Mutating a helical minibinder against a KdsC family phosphatase

A binder at this site had to accommodate greasy and charged groups side by side. The target, a KdsC family phosphatase from Gammaproteobacteria, presented helices and loops on which isoleucine and phenylalanine lay among acids, bases and polar backbone atoms. Covering the nonpolar groups risked stranding the polar ones without water or a partner.

Target sequence: MRDKYTGIQLVLFDVDGVLTDGGLNITSEGEIYKQFNVKDGVAIALLKAHGIRTGVVSGKQSAALDYRCKQLALDVIITGCSDKLSAAQRLVSEMNIAPSQIVFVGDDIIDLSVMDFVGVSYSPADGHVLAKRRADIILECPGGAGVAREVAEHILFSRGLSLEEMYQPLLIKDERTIVVQ

Starting binder, 63 residues: DEEDEEEYEEIAEIMLEILEELEELYFYLKRQGDERAFIIKELRNIFYELFIEFIEEVQRRRQ

The predicted pose of the binder on its target:
């Protein structure tokens, strides 16, 4: 069990309904902004401090999402994606990792095939009932309320770290001020 | 104090061990295609909520 989580090398998040609450802010010029949670920045820094790469796989693309992905310094940015499973399969080859080393966080029926493919899958508390049934782990928080931090902490708890132990690398350096933004 | 801190850490470690065993059983049943995996997942989710509440309570007492 601990070996399963120690072997995780990549965490992939869906965006809408996972990193956001699923709300779309659409104008005549398209989706101009998205609301993200500051806890996601801490989560990415935390995962990185423990040697875990991070990314997003989204069916949508927007300038707001692109900006957030750069801001978070994600290792994998897949947006405007119509086939999330094929994208995940390509990552296996391109990054030389096994499906068992990937975590995926999804909330809806379009995510089911990716959930079957990866080593561990999560769903937010307010995910679609079929996504929650398929996910290995159901989170306590809903989409947009700090899902990434809960996932990061669960992985690290499952590696046997306490809260204090998992956060120690961030507390030693000022890097947390860069990431929290 | 120091004794309370050690007690809280021990309880948290035991809770994590229980979570680990429930998750291991879940993954084992899932690999076998055993439909009882769903029941074990539900039990794990209930215990996970208790674990999160405990961790949050410990953090509140440290403030």
């Amino acid at each position: 069990m601990r070996d399963k989580y120690t072997g995780i090398q990549l965490v992939l998040f869906d965006v809408d309904g996972v990193l956001t609450d699923g709300g779309l802010n659409i104008t005549s010029e398209g989706e101009i902004y998205k609301q993200f949670n500051v806890k996601d920045g801490v989560a990415i820094a935390l995962l990185k401090a423990h040697g875990i790469r991070t990314g997003v796989v989204s069916g949508k693309q927007s300038a707001a999402l692109d900006y957030r992905c750069k801001q978070l310094a994600l290792d994998v940015i897949i947006t405007g994606c119509s086939d999330k499973l094929s994208a995940a399969q390509r990552l296996v080859s391109e990054m030389n990792i096994a499906p068992s080393q990937i975590v995926f966080v999804g909330d809806d029926i379009i995510d089911l095939s990716v959930m079957d493919f990866v080593g561990v899958s999560y769903s937010p508390a307010d995910g679609h009932v079929l996504a929650k049934r398929r996910a290995d782990i159901i989170l306590e928080c809903p989409g947009g309320a700090g899902v990434a931090r809960e996932v990061a902490e669960h992985i690290l708890f499952s590696r046997g770290l306490s809260l204090e132990e998992m956060y120690q690398p961030l507390l030693i350096k000022d890097e947390r001020t860069i990431v929290v933004q | 104090d120091e004794e309370d801190e050690e007690e809280y850490e021990e309880i948290a470690e035991i809770m994590l061990e229980i979570l680990e065993e429930l998750e291991e059983l879940y993954f084992y049943l899932k690999r076998q295609g055993d439909e009882r995996a769903f029941i074990i997942k539900e039990l794990r989710n209930i215990f996970y909520e208790l674990f999160i509440e405990f961790i949050e309570e410990v953090q509140r007492r440290r403030q």

All structures here were predicted, and every verdict on binding was computed from them rather than measured. Each candidate was built from, and compared with, the best design so far, called the working design. Mutations always refer to the binder.

Candidate 1. With K30N, the predicted affinity fell. K30, on the binder's first helix, had formed a salt bridge with D136 in a target loop. Asparagine is shorter and uncharged, so losing that pairing was a likely cause, although the mutant could not be placed reliably on the target. K30 stayed.

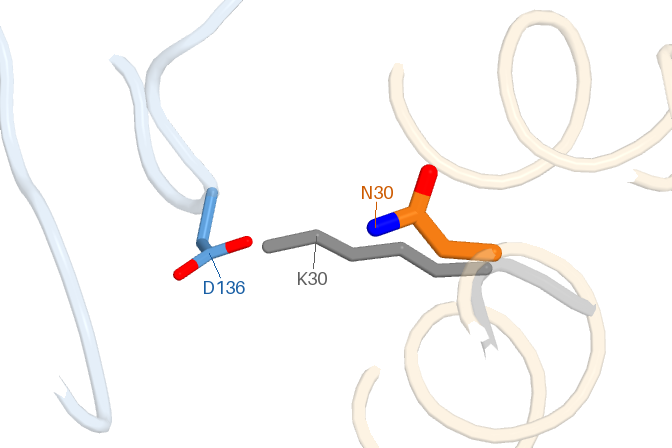
K30N laid onto the earlier pose beside target D136, with the old side chain gray, the new one orange and target residues blue. Each close-up shows one of several predicted models, with close polar atoms joined by dashes; the text counts only contacts that most of the models share.

Candidate 2. With E49H and F51Y, both on the second helix, the binder was predicted to grip the target better. E49 had lacked a steady partner, whereas H49 lay against target E140 and hydrogen-bonded to it. Y51 lost the contact F51 had made with target F157, as did binder L16, and binder E23 lost its hydrogen bond to target Y5. Replacing an acid near E140 plausibly outweighed these losses, but neither mutation was tested alone. This became the working design.

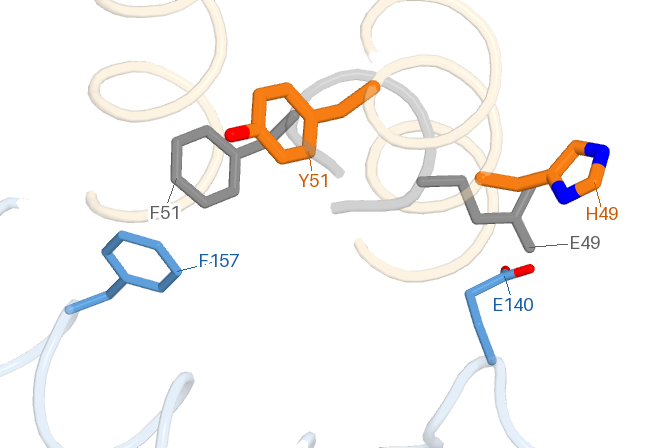
E49H and F51Y with target E140 and F157.

Candidate 3. As for E23S with I55E, modelled binding suffered. Binder E23 had rested against target I137 and hydrogen-bonded to target H154, while binder I55 had no steady contact. Serine may have been too short to reach, but the pose was uncertain and the second mutation could have contributed. Neither was kept.

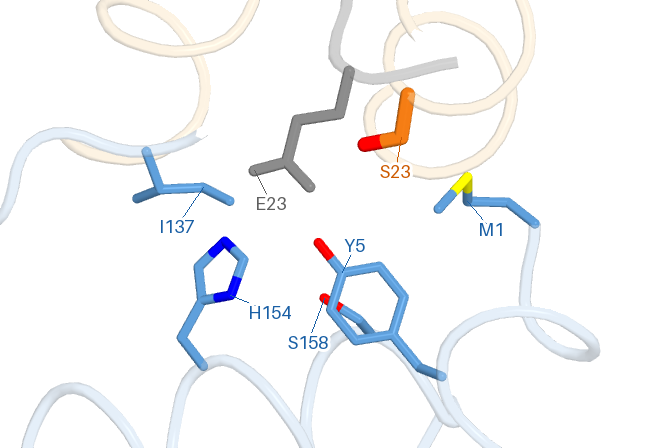
E23S with target Y5, I137, H154 and S158.

Candidate 4. E23T with H49I was expected to lower affinity sharply. Threonine lacks the reach and charge that E23 had offered target H154, and isoleucine cannot replace the hydrogen bond from H49 to target E140. No dependable pose emerged, and the cost could not be divided between them. Both were discarded.

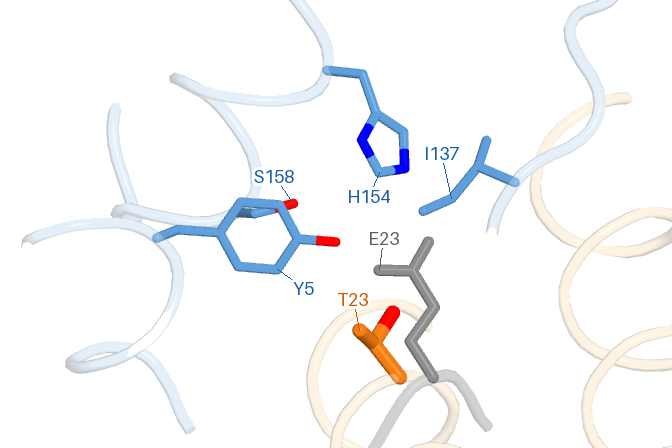
E23T with target Y5, I137, H154 and S158.

Candidate 5. Under E24K and Y26F, predicted affinity moved far downward. On the first helix, E24 had touched target M1, and Y26 had leaned on target D136 and hydrogen-bonded to it. The pair reversed a charge and removed a hydroxyl, leaving no credible model of the complex. The working design stood.

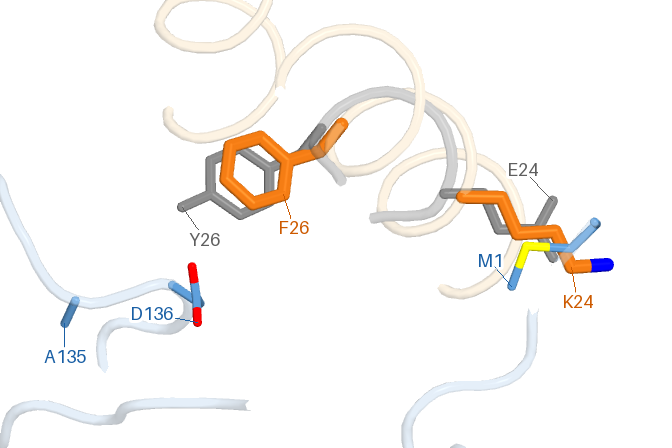
E24K and Y26F with target M1, A135 and D136.

Candidate 6. For Y26F alone, predicted affinity was severely compromised, again without a reliable pose. Removing the hydroxyl was therefore enough for a large loss, even without E24K. A rigid ring beside target D136 may have hindered water from reaching the carboxylate while offering no hydrogen bond in return. Y26 was retained.

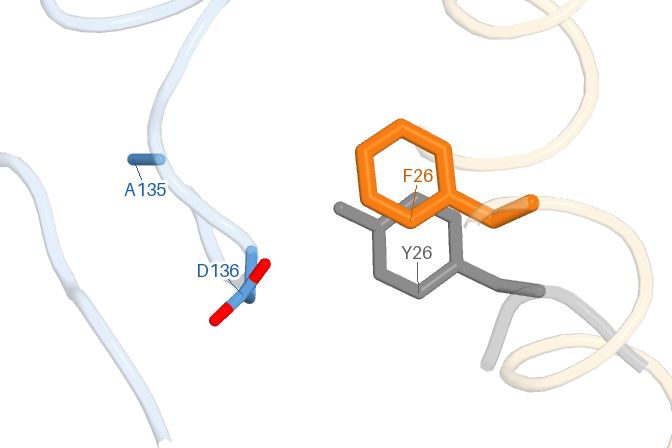
Y26F with target A135 and D136.

Candidate 7. With E24D and L43I, the modelled grip was about the same. D24 touched target M1 as E24 had, and binder position 43, on the second helix, had no steady target contact before or after. These conservative swaps preserved charge and hydrophobic character, and were not carried forward.

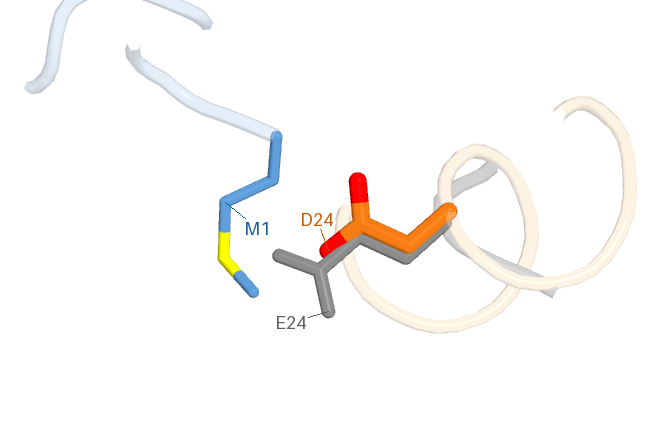
E24D with target M1.

Candidate 8. In the case of F27H with I52L, computed binding suffered badly. F27 had nestled among target K4, V120 and D136, and I52 had lain against target E140. A smaller, polar ring probably suited the valine and the lysine's carbon chain less well, though leucine's different branching could also have mattered. The pose was unresolved, and both were dropped.

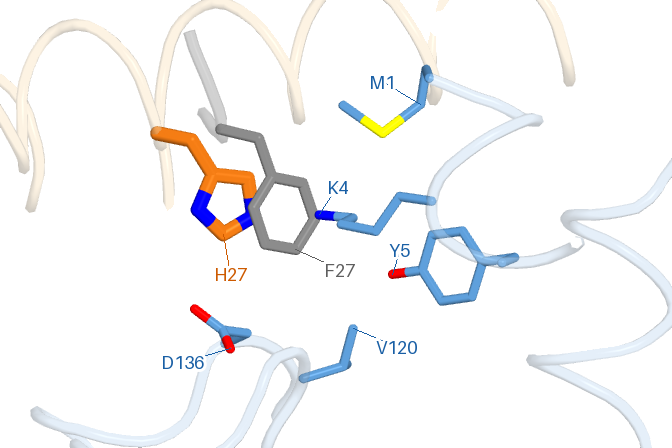
F27H with target K4, V120 and D136.

Candidate 9. K41P was expected to reduce affinity. From the second helix, K41 had hydrogen-bonded to the backbone of target K132, R133 and A135, an arrangement well suited to an amine among carbonyls. P41 instead touched target I138, and the pose shifted. Binder Y26 traded target D136 for the backbone of R133, binder E23 traded target H154 for K4 and Y5, and binder F27 lost target K4. The new contacts apparently did not compensate, and proline may also have strained the helix. K41 stayed.

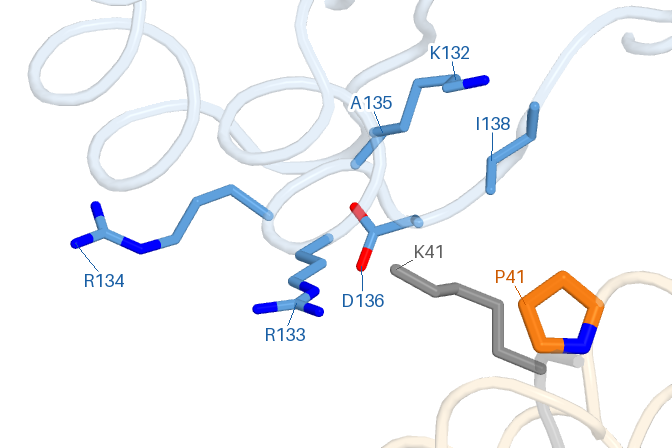
K41P with target K132, R133, A135 and I138.

Candidate 10. Under Y26P and Y48K, modelled affinity dropped steeply. Y26 had hydrogen-bonded to target D136, while Y48 had covered target E140 and E150 and hydrogen-bonded to the latter. Lysine might seem suited to those acids, but it lacks the ring's broad face, and proline tends to disrupt a helix. With no trustworthy pose, the cause remained open. Neither was adopted.

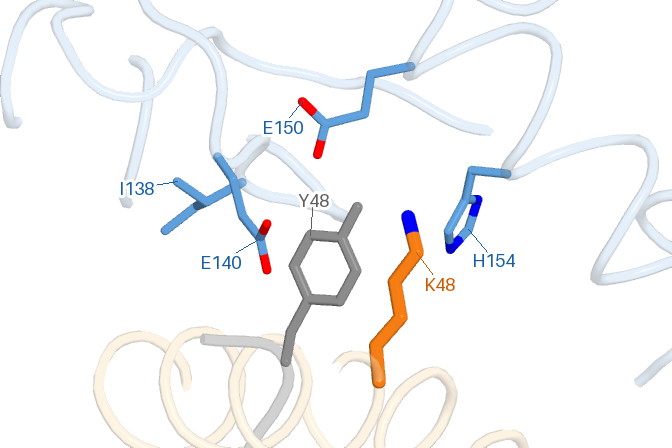
Y48K with target E140, E150 and H154.

Candidate 11. For Y26F with F27L, predicted affinity was compromised. The pair removed the hydroxyl serving target D136 and the ring lying against target K4 and V120, and the binder's placement became uncertain. The loss was milder than with Y26F alone, which the contacts did not explain. The working design was unchanged.

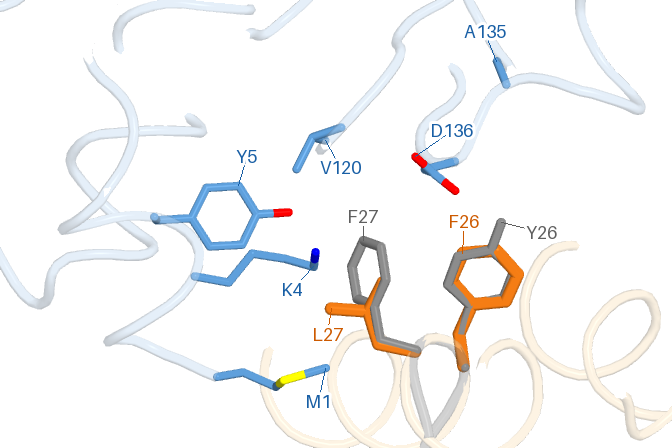
Y26F and F27L laid onto the earlier pose, with target K4, V120 and D136.

Candidate 12. With L16A and E20H, the binder was predicted to hold the target better. L16 had no steady contact in the working design, and E20 had only grazed target R2. Now A16, H20 and binder L19 all met target F157. The smaller alanine may have let the first helix approach while histidine supplied a ring to pack against, but their contributions were not separated. Both entered the working design.

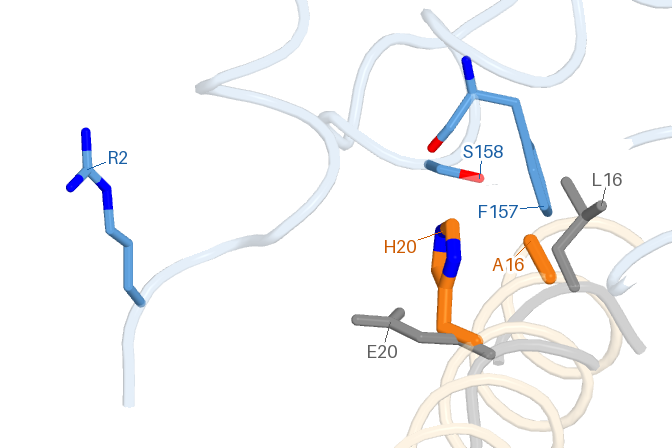
L16A and E20H with target R2, F157 and S158.

Candidate 13. As for R44Y, computed binding improved. R44 had lain against target I137 and hydrogen-bonded to the backbone of target I138. Y44 kept the I137 contact and hydrogen-bonded to target H154. Binder E23 left I137 and H154 to bond with target Y5 and S158, while binder Y48 lost its packing against target E150. Tyrosine seemed to suit this mixed patch, offering a ring to the isoleucine and a hydroxyl to the histidine. It joined the working design.

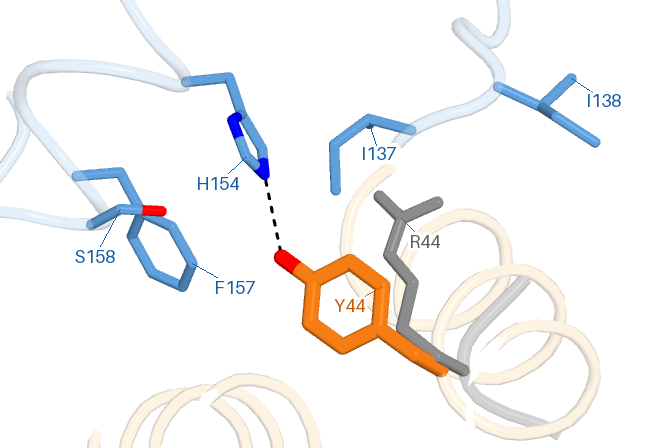
R44Y with target I137, I138 and H154.

Candidate 14. E23P with R31K was expected to weaken binding. P23 gave up the hydrogen bonds to target Y5 and S158 and merely brushed target M1, while binder position 31 had no steady contact either way. Binder H20 gained a bond to the backbone of target F157, and binder N45 reached target I137. The lost bonds, perhaps with helix strain, were the likelier cause of the decline. Both mutations were set aside.

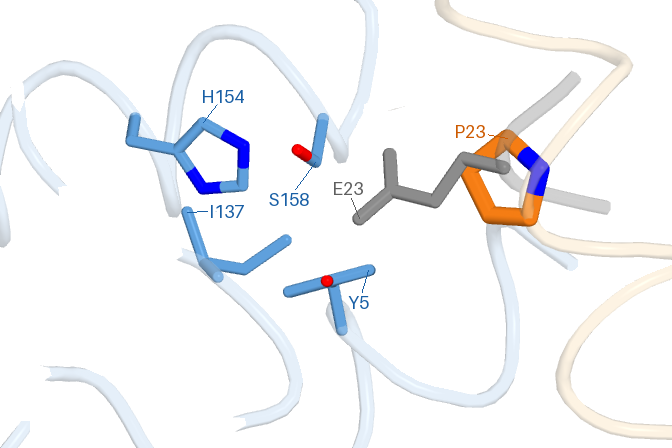
E23P with target Y5, I137, H154 and S158.

Candidate 15. Under L19K and F38Y, predicted affinity fell a long way. Unlike L19, K19 did not engage target F157. Binder A16 and H20 lost that ring too, and binder E23 lost target S158. Y38 only skimmed target R133, where F38 had no steady contact. A charge disrupting the nonpolar cluster was the simplest reading, though L19K was not isolated. Neither was kept.

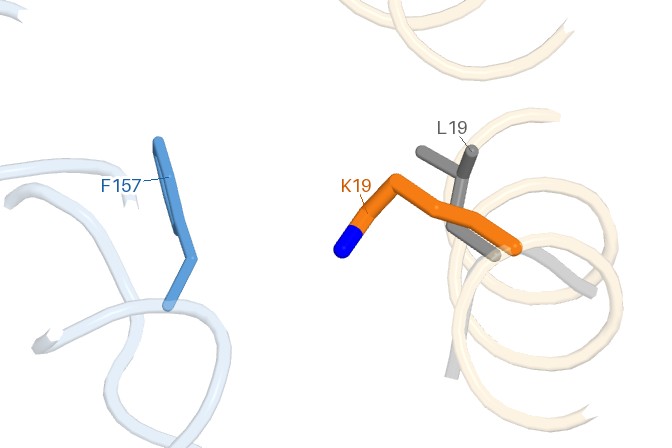
L19K with target F157.

Candidate 16. For Y48A with I52V, modelled affinity was greatly compromised. Y48 had hydrogen-bonded to target E150 and rested on target H154, and I52 had touched target E140. Neither smaller residue held a steady contact. Binder N45 and H49 also lost their bonds to the backbone of target I138, although H49 gained one to E140. Removing this much bulk probably loosened the second helix's fit, and the pair was dropped.

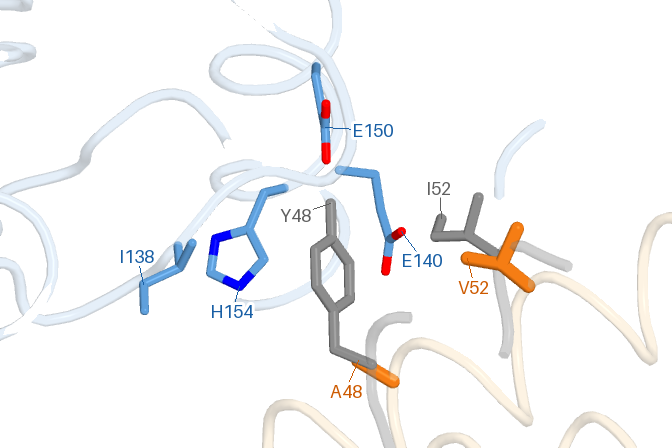
Y48A and I52V with target I138, E140, E150 and H154.

Candidate 17. With E24D and Y26M, the predicted grip was about the same. D24 kept the contact with target M1 and added a hydrogen bond to its backbone. M26 lost the bond to target D136 and only grazed D136 and I137, while binder N45 gained contact with I137. The tyrosine's hydrogen bond was thus dispensable here. Flexible methionine may have avoided crowding the carboxylate as phenylalanine might, or D24 may have offset a loss. The working design stood.

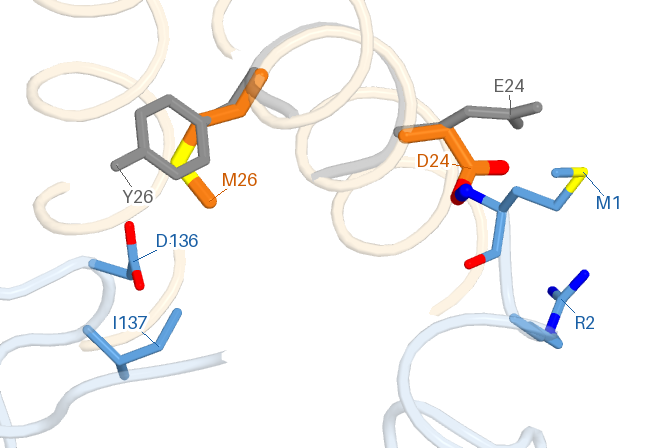
E24D and Y26M with target M1, D136 and I137.

The best design overall was candidate 13, carrying L16A, E20H, R44Y, E49H and F51Y. Its predicted binding was far better than that of the starting design, and its interface was modelled with confidence.

Final sequence: DEEDEEEYEEIAEIMAEILHELEELYFYLKRQGDERAFIIKELYNIFYHLYIEFIEEVQRRRQ

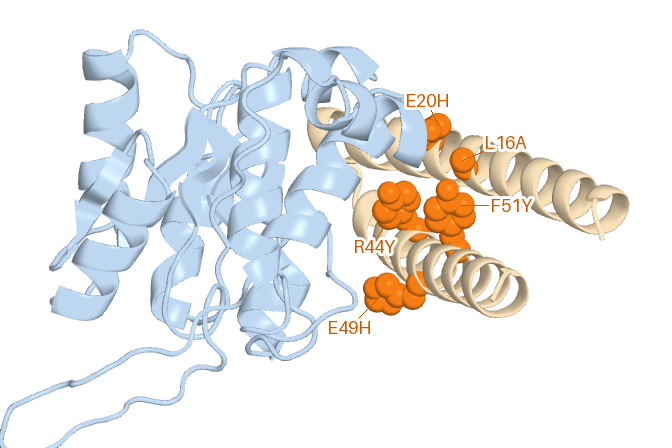
The final complex, with the target pale blue, the binder pale orange and side chains that differ from the start as orange spheres.

On the binder's first helix, the predictions favored A16, L19 and H20 gathered around target F157, which binder Y51 also touched in the final model. They favored a long polar E23 reaching target Y5 and S158, an aromatic F27 against target K4 and V120, and a positive K30 paired with target D136. Beside that aspartate, binder position 26 did well with tyrosine and tolerated methionine in the company of E24D. Position 24 accepted either acid.

On the second helix, the predictions favored K41 for the target's loop backbone, Y44 for target I137 and H154, and Y48 for target E150 and H154. Binder N45, H49 and I52 completed the fit along target I138 and E140. Binder E53 and E56 remained close to the like charge of E140, and replacing them went untested.

The predictions argued most directly against phenylalanine at binder position 26, asparagine at 30 and proline at 41. Evidence from paired mutations also discouraged lysine at 19, short residues or proline at 23, replacing F27, and shrinking 48 and 52 together.